# Mutating a minibinder against Sigma 54 modulation/S30EA-like ribosomal protein

The target was Sigma 54 modulation/S30EA-like ribosomal protein.

Target sequence: MPTIEVEVRGEMPPDSAEYARTMVLAVARHARESVLSARVRLTQGRDPKAERSVVARATMDVNGRPARARVAAETTHEAIDLLRNRLDYRLARLEHWRLWPGSMSADPYEQRPGQPKP

Starting binder sequence: SDEREAVEAFNAVLDAFSDSDGSEAAKAAIEAAKSKAVSVLSSKFPEFYEKNKDLFVGDDENELAYKIQKAKKLFIEFIKANN

Predicted complex (target, then binder):
Amino acid sequence: MPTIEVEVRGEMPPDSAEYARTMVLAVARHARESVLSARVRLTQGRDPKAERSVVARATMDVNGRPARARVAAETTHEAIDLLRNRLDYRLARLEHWRLWPGSMSADPYEQRPGQPKP
Amino acid sequence: SDEREAVEAFNAVLDAFSDSDGSEAAKAAIEAAKSKAVSVLSSKFPEFYEKNKDLFVGDDENELAYKIQKAKKLFIEFIKANN
Repeated sequence: MPTIEVEVRGEMPPDSAEYARTMVLAVARHARESVLSARVRLTQGRDPKAERSVVARATMDVNGRPARARVAAETTHEAIDLLRNRLDYRLARLEHWRLWPGSMSADPYEQRPGQPKP
Repeated sequence: SDEREAVEAFNAVLDAFSDSDGSEAAKAAIEAAKSKAVSVLSSKFPEFYEKNKDLFVGDDENELAYKIQKAKKLFIEFIKANN
């Protein structure tokens, strides 16, 4: 079970931290290597004119190697959903590099739909 | 393949954004990746690029990253529809 820290900066829906925590657990469940920890920062900007005012950033410790992602979106839930997709992508590349440095088996056309859930 | 190169170019922009520390070097890396993506798409997929070229321009790096994420999704839908 990874150590998960979620930092929320600014006004956000009250479920934001739990939604982010659930996202990290879903990513970690599908990783081939142990996710030891994760840190997520959700930032809501104060500019009323900014359409992409929610920034989500994560760093995961995957068996001693960092996997980082950052996204920007209109809403917190959109940002967290996009962050999941980026983290899945970064993990797929990290794990394929370690196992097979000469070839990428991850399909760049996939967003990891339909992965089995326990 | 040209499709793989285009998707990798989109991902390079998103990777540069993910890795940015806010420095001028990081900002330049994002712009360089964006310029490369424009070059690949305009050269190899000109109809897609012309239809969606507003998605390759942003007022700041957050806007650009969001637009590139959208452009990548639309591109994947485009190549699936043409296969």

Nothing here was measured: every structure and every outcome is a computed prediction.

## Round 1: Asn11 to His

Mutating binder Asn11 to His, in helix 1, reduced predicted binding. Asn had hydrogen-bonded to target Arg86 and rested against target Tyr89, and His did the same. The losses lay elsewhere: binder Glu61 gave up its salt bridge to target Arg70, and binder Ile76 left target Tyr109. The bulkier ring may have disturbed the fit, but the local contacts did not explain the result. The starting design remained the parent.

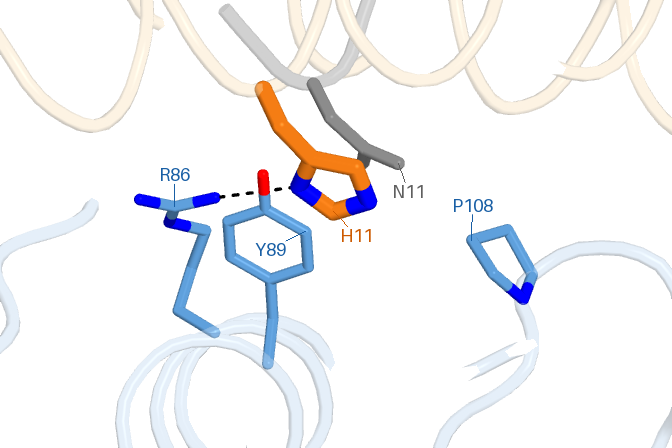
Binder Asn11 to His, with the old side chain in gray, the new one in orange, and target Arg86, Tyr89 and Pro108 in blue. Each close-up shows one of several predicted models, with close polar atoms joined by dashes; some don't hold up in repeat predictions, and the text doesn't count them.

## Round 2: Asn11 to His, Ala65 to Val and Lys72 to Phe

When binder Asn11 to His was combined with Ala65 to Val and Lys72 to Phe in helix 4, the modelled interaction got much stronger. Ala65 had made no lasting contact, whereas the larger Val reached target Val71. Binder Lys72 had held a positive charge near target Arg86, and Phe removed that charge and lay against target Met104. Binder His11 kept the contacts of Asn and also touched Met104.

The binder shifted, with its Asn62 gaining a hydrogen bond to target Arg70 as its Phe17 lost a backbone bond there. Better hydrophobic packing and less repulsion plausibly explained the gain, though no single mutation could be credited. This variant became the parent.

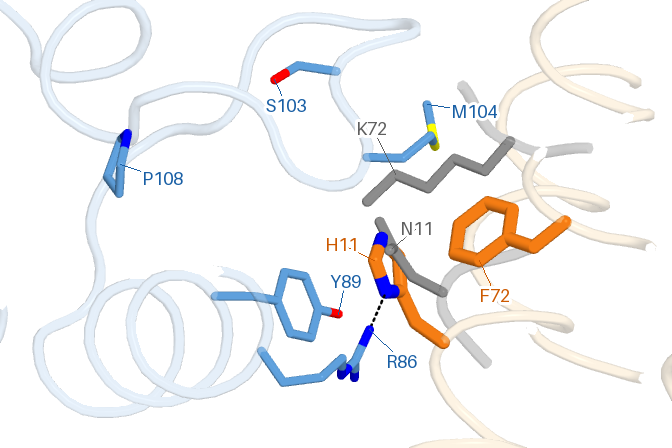
Binder Asn11 to His and Lys72 to Phe, with target Arg86, Tyr89, Ser103, Met104 and Pro108.

## Round 3: Ser18 to Arg

Binder Ser18 to Arg, in helix 1, was predicted to be strongly deleterious. The small Ser had sat against target Ala69 and hydrogen-bonded to the backbone of target Arg70. Arg lost that bond and brought a positive charge close to target Arg68 and Arg90. The binder moved, and its Asp15 and Asp19 lost their salt bridges to Arg90, although Asp19 found Arg68 instead. A long cation probably fitted poorly among these arginines, and it was discarded.

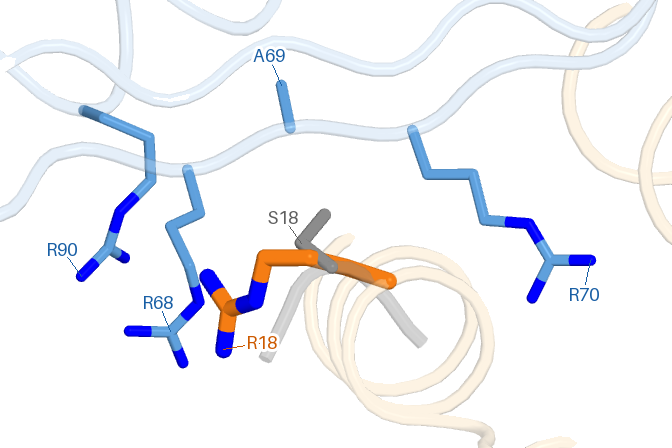
Binder Ser18 to Arg, with target Arg68, Ala69, Arg70 and Arg90.

## Round 4: Leu14 to Asn

Predicted affinity was lower with binder Leu14 to Asn. Either residue at this helix 1 position leaned on target Arg86, so no lost contact accounted for the drop. Arginine has a hydrocarbon stretch below its charged tip, which Leu may have covered better than a polar amide could. The parent kept Leu14.

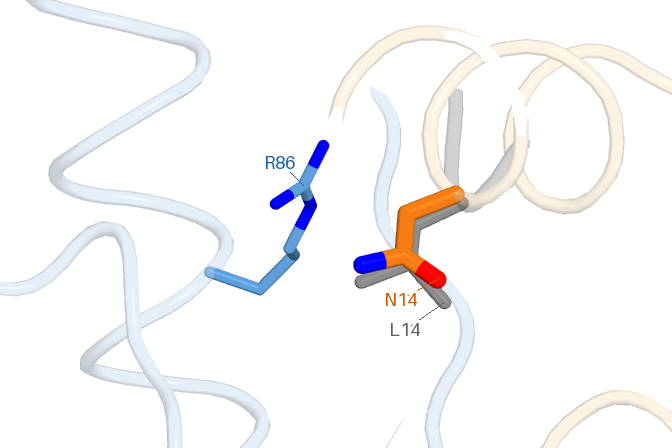
Binder Leu14 to Asn beside target Arg86.

## Round 5: Arg4 to Lys

Binder Arg4 to Lys left predicted binding essentially unchanged. Neither side chain, near the start of helix 1, held a lasting contact with the target, and the positive charge was conserved. The mutation was not carried forward.

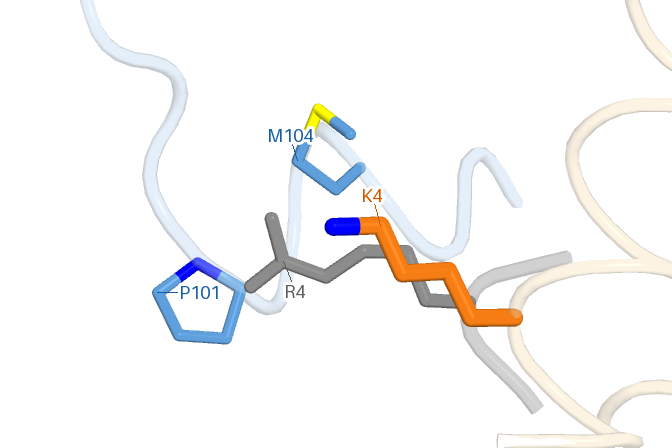
Binder Arg4 to Lys, with target Pro101 and Met104.

## Round 6: Ser18 to Asp

Changing binder Ser18 to Asp was predicted to be roughly neutral. Asp preserved the contact with target Ala69 and the bond to the backbone of target Arg70, while adding salt bridges to target Arg86 and Arg90. The binder shifted, however, and its Val65 came away from target Val71. That loss, or the cost of stripping water from a carboxylate, may have offset the new attraction. The site tolerated an acid far better than it had Arg, but Ser stayed.

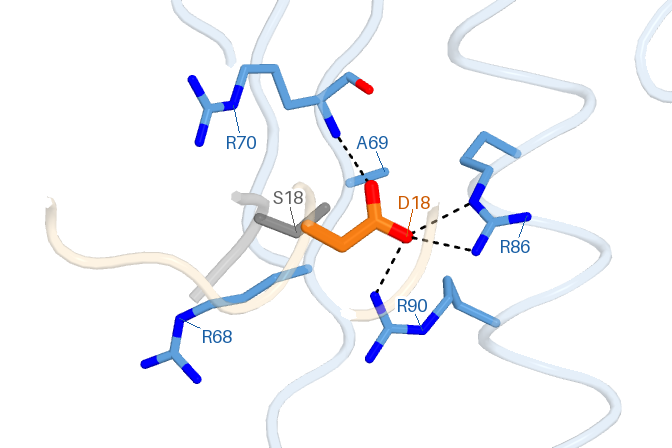
Binder Ser18 to Asp, with target Arg68, Ala69, Arg70, Arg86 and Arg90.

## Round 7: Gln69 to Met

The predicted effect of binder Gln69 to Met, in helix 4, was strongly negative. Gln had lain against target Val71 and hydrogen-bonded to the backbone of target Ala72. The Met variant could not be placed reliably on the target, so its contacts were unknown. Met is similar in length but lacks the amide, suggesting that the hydrogen bond helped anchor this helix. Gln69 was retained.

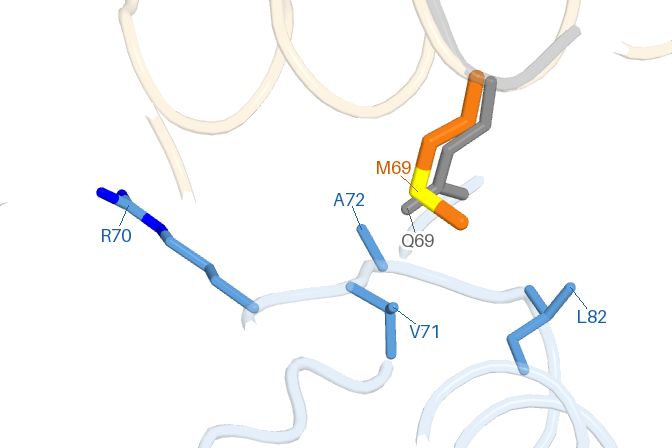
Binder Gln69 to Met, laid onto the parent's pose, with target Arg70, Val71, Ala72 and Leu82.

## Round 8: Tyr66 to Trp

With binder Tyr66 to Trp, also in helix 4, predicted affinity stayed about level. Tyr had spread across target Glu51, Arg52, Ala72, Ala73 and Glu74, hydrogen-bonding to the last. Trp, in a shifted pose, kept only Ala72. An aromatic ring against that residue may have been enough, and the hydroxyl's bond appeared dispensable. The parent was unchanged.

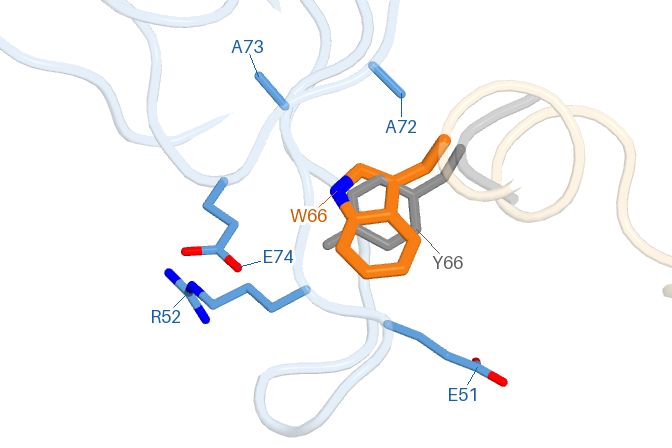
Binder Tyr66 to Trp, with target Glu51, Arg52, Ala72, Ala73 and Glu74.

## Round 9: His11 to Asn

Reverting binder His11 to Asn made no appreciable difference to predicted binding. Asn lost the contact with target Met104 but still hydrogen-bonded to target Arg86 and met target Tyr89. This variant differed from the start only by binder Val65 and Phe72, so that pair was evidently sufficient for the gain in round 2, although their separate shares remained unknown. His11 stayed in the parent.

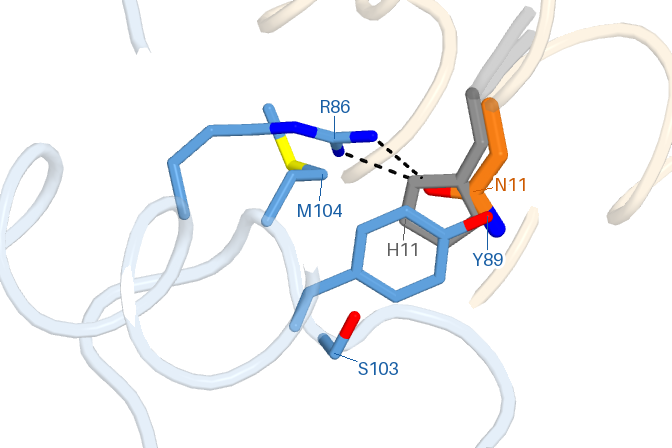
Binder His11 to Asn, with target Arg86, Tyr89, Ser103 and Met104.

## Round 10: His11 to Leu

Binder His11 to Leu made the modelled interaction much weaker. Leu only grazed target Arg86 and Tyr89, the pose changed, and binder Val65 lost touch with target Val71. His and Asn can each accept a hydrogen bond from arginine, which a Leu side chain cannot, so the missing bond to Arg86 was a likely cause. The mutation was dropped.

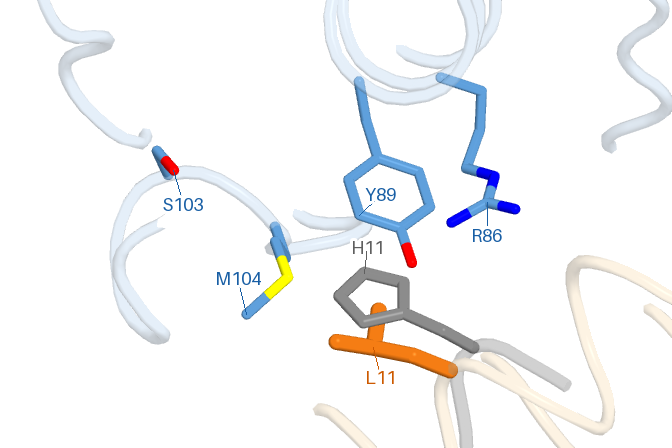
Binder His11 to Leu, with target Arg86, Tyr89, Ser103 and Met104.

## Round 11: Phe17 to Leu

Binder Phe17 to Leu, in helix 1, improved predicted binding. In the parent, Phe had only brushed target Arg57 and Arg70. With Leu, this position regained a backbone hydrogen bond to Arg70, binder Ser18 gained a backbone bond to Arg57, and binder Val65 settled against Arg70. Since the gains involved the backbone and other residues, the smaller side chain probably helped by letting the binder seat more closely. This variant became the parent.

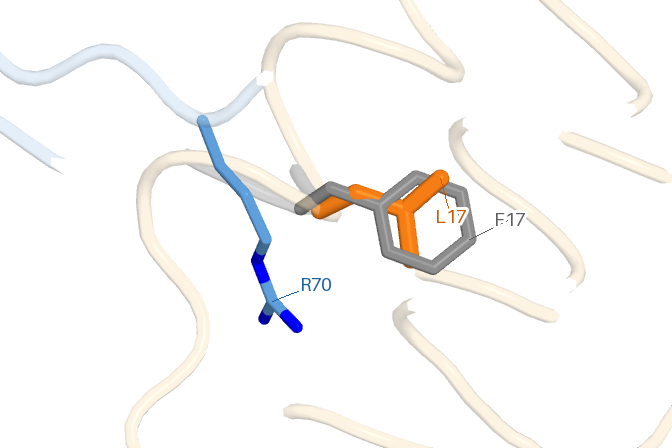
Binder Phe17 to Leu beside target Arg70.

## Round 12: Glu3 to Lys

The predicted effect of binder Glu3 to Lys was about neutral. Although the pose moved, neither residue engaged the target consistently from this end of helix 1, which probably explained why reversing the charge mattered so little. Glu3 was kept.

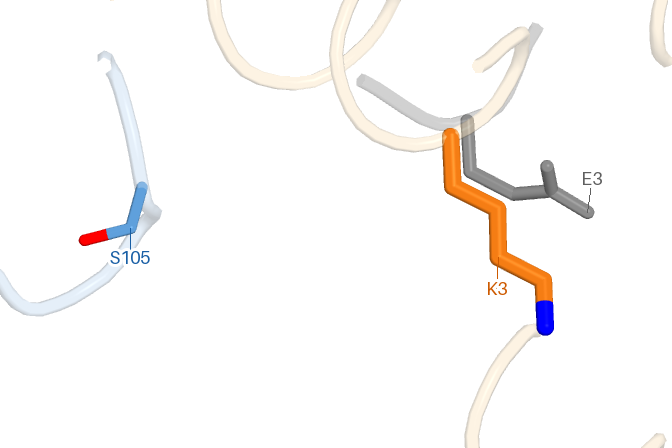
Binder Glu3 to Lys, with target Ser105.

## Round 13: Tyr66 to Arg

Predicted affinity was far lower after mutating binder Tyr66 to Arg. The ring had covered target Glu51, Arg52, Ala72 and Ala73, whereas the Arg variant had no dependable binding arrangement. Loss of aromatic packing, repulsion from target Arg52, or both could have been responsible, but there were no new contacts to check this against. The parent retained Tyr66.

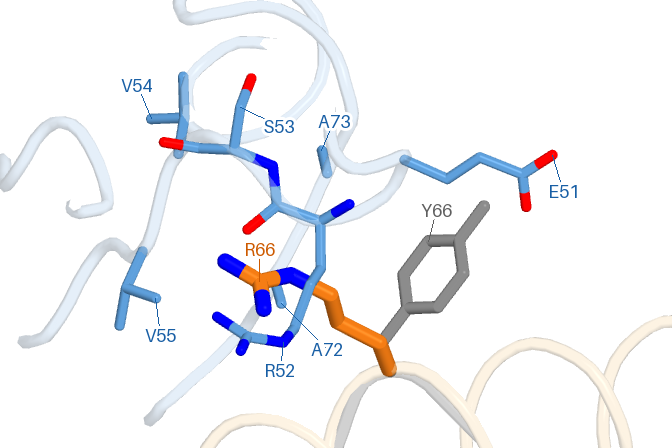
Binder Tyr66 to Arg, overlaid on the parent's pose, with target residues including Glu51, Arg52, Ala72 and Ala73.

## Round 14: Arg4 to Gln, Ser18 to Met and Ile76 to Gln

Together, binder Arg4 to Gln, Ser18 to Met and Ile76 to Gln sharply reduced predicted binding. In the current parent, Arg4 had touched target Ser105, Ser18 had engaged target Arg57, Ala69 and Arg70, and Ile76 in helix 4 had skimmed target Pro108. No trustworthy pose emerged for the variant. Met18 was a reasonable suspect, being larger than Ser or Asp and lacking their polar groups, but the mutations were not separated. None was kept.

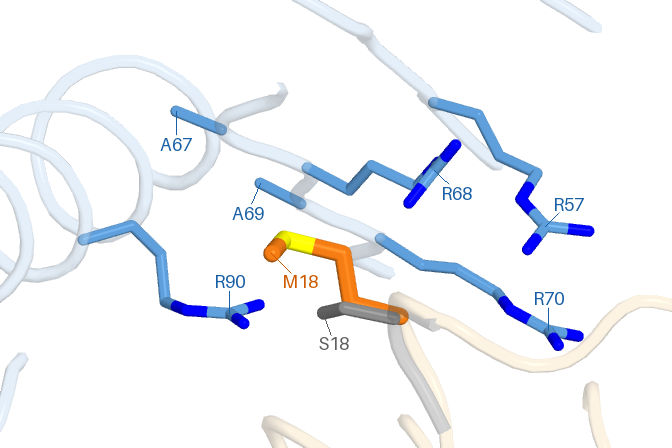
Binder Ser18 to Met, superimposed on the parent's pose, with target residues including Arg57, Ala69, Arg70 and Arg90.

## Round 15: Asp19 to Trp, Tyr66 to Glu and Lys70 to Val

The combination of binder Asp19 to Trp, Tyr66 to Glu and Lys70 to Val was predicted to be highly deleterious. In helix 1, Trp19 traded a salt bridge with target Arg90 for contact with target Pro66 and Arg68. In helix 4, binder Glu66 still touched target Arg52, but lost target Ala72 and Ala73 and approached the like-charged target Glu51. Binder Val70 scarcely reached Arg52, where Lys had made no lasting contact.

The pose shifted as well. The lost salt bridge, missing ring and new repulsion could each have contributed, and the parent stood.

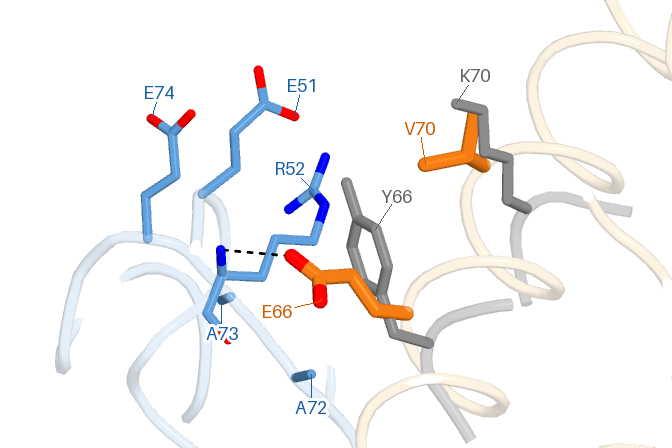
Binder Tyr66 to Glu and Lys70 to Val, with target Glu51, Arg52, Ala72, Ala73 and Glu74.

## Round 16: Val7 to Ile, Tyr66 to Phe and Glu77 to Gly

Binder Val7 to Ile, Tyr66 to Phe and Glu77 to Gly left the modelled interaction about as strong as before. Ile7 in helix 1 newly reached target Ala106, while position 77 in helix 4 had no stable contact either way. Phe66 covered target Glu51, Arg52, Ala72 and Ala73 just as Tyr had, again suggesting that the ring mattered more than the hydroxyl. These mutations were not adopted.

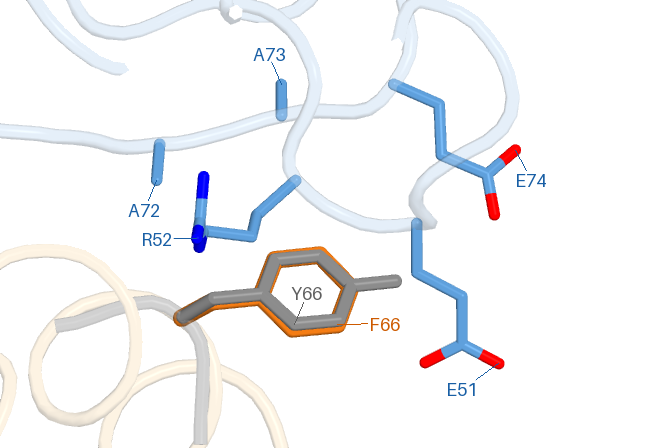
Binder Tyr66 to Phe, with target Glu51, Arg52, Ala72, Ala73 and Glu74.

## The final design and what the predictions favored

The best design came from round 11 and carried Asn11 to His, Phe17 to Leu, Ala65 to Val and Lys72 to Phe. Its predicted binding was greatly improved over the start, and its interface was modelled with confidence.

Final binder sequence: SDEREAVEAFHAVLDALSDSDGSEAAKAAIEAAKSKAVSVLSSKFPEFYEKNKDLFVGDDENELVYKIQKAFKLFIEFIKANN

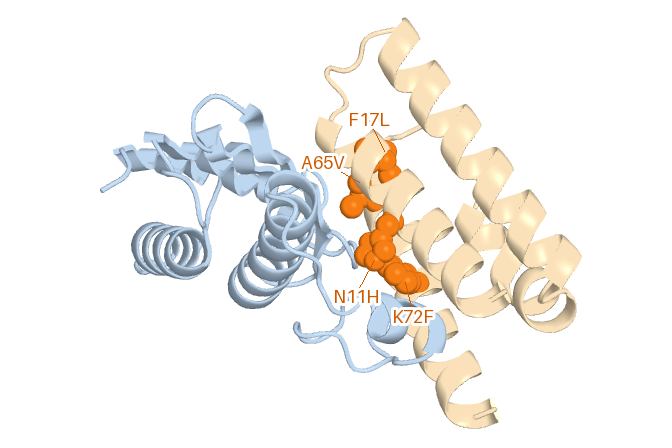
The whole final complex, with the target in pale blue, the binder in pale orange, and side chains that differ from the start as orange spheres.

On binder helix 1, the predictions favored residues that complemented the target's arginines: a hydrogen-bonding His or Asn at 11, Leu at 14 against target Arg86, Leu over Phe at 17, and a small polar Ser or Asp at 18. Binder Asp15 and Asp19 supplied salt bridges, as did Asp60, Glu61 and Glu63 farther along, though none was tested alone.

On helix 4, they favored an aromatic ring at 66, Gln69 bonded to the backbone of target Ala72, and Val65 together with Phe72. Of that pair, only Val65 held a steady contact in the final model, so any benefit of Phe72 may have come from removing Lys.

The binder substitutions to avoid, by these predictions, were Arg at 18 or 66, Asn at 14, and nonpolar replacements for the hydrogen-bonding residues at 11 and 69. Met18, Trp19 and Glu66 were also suspect, but were seen only in combinations.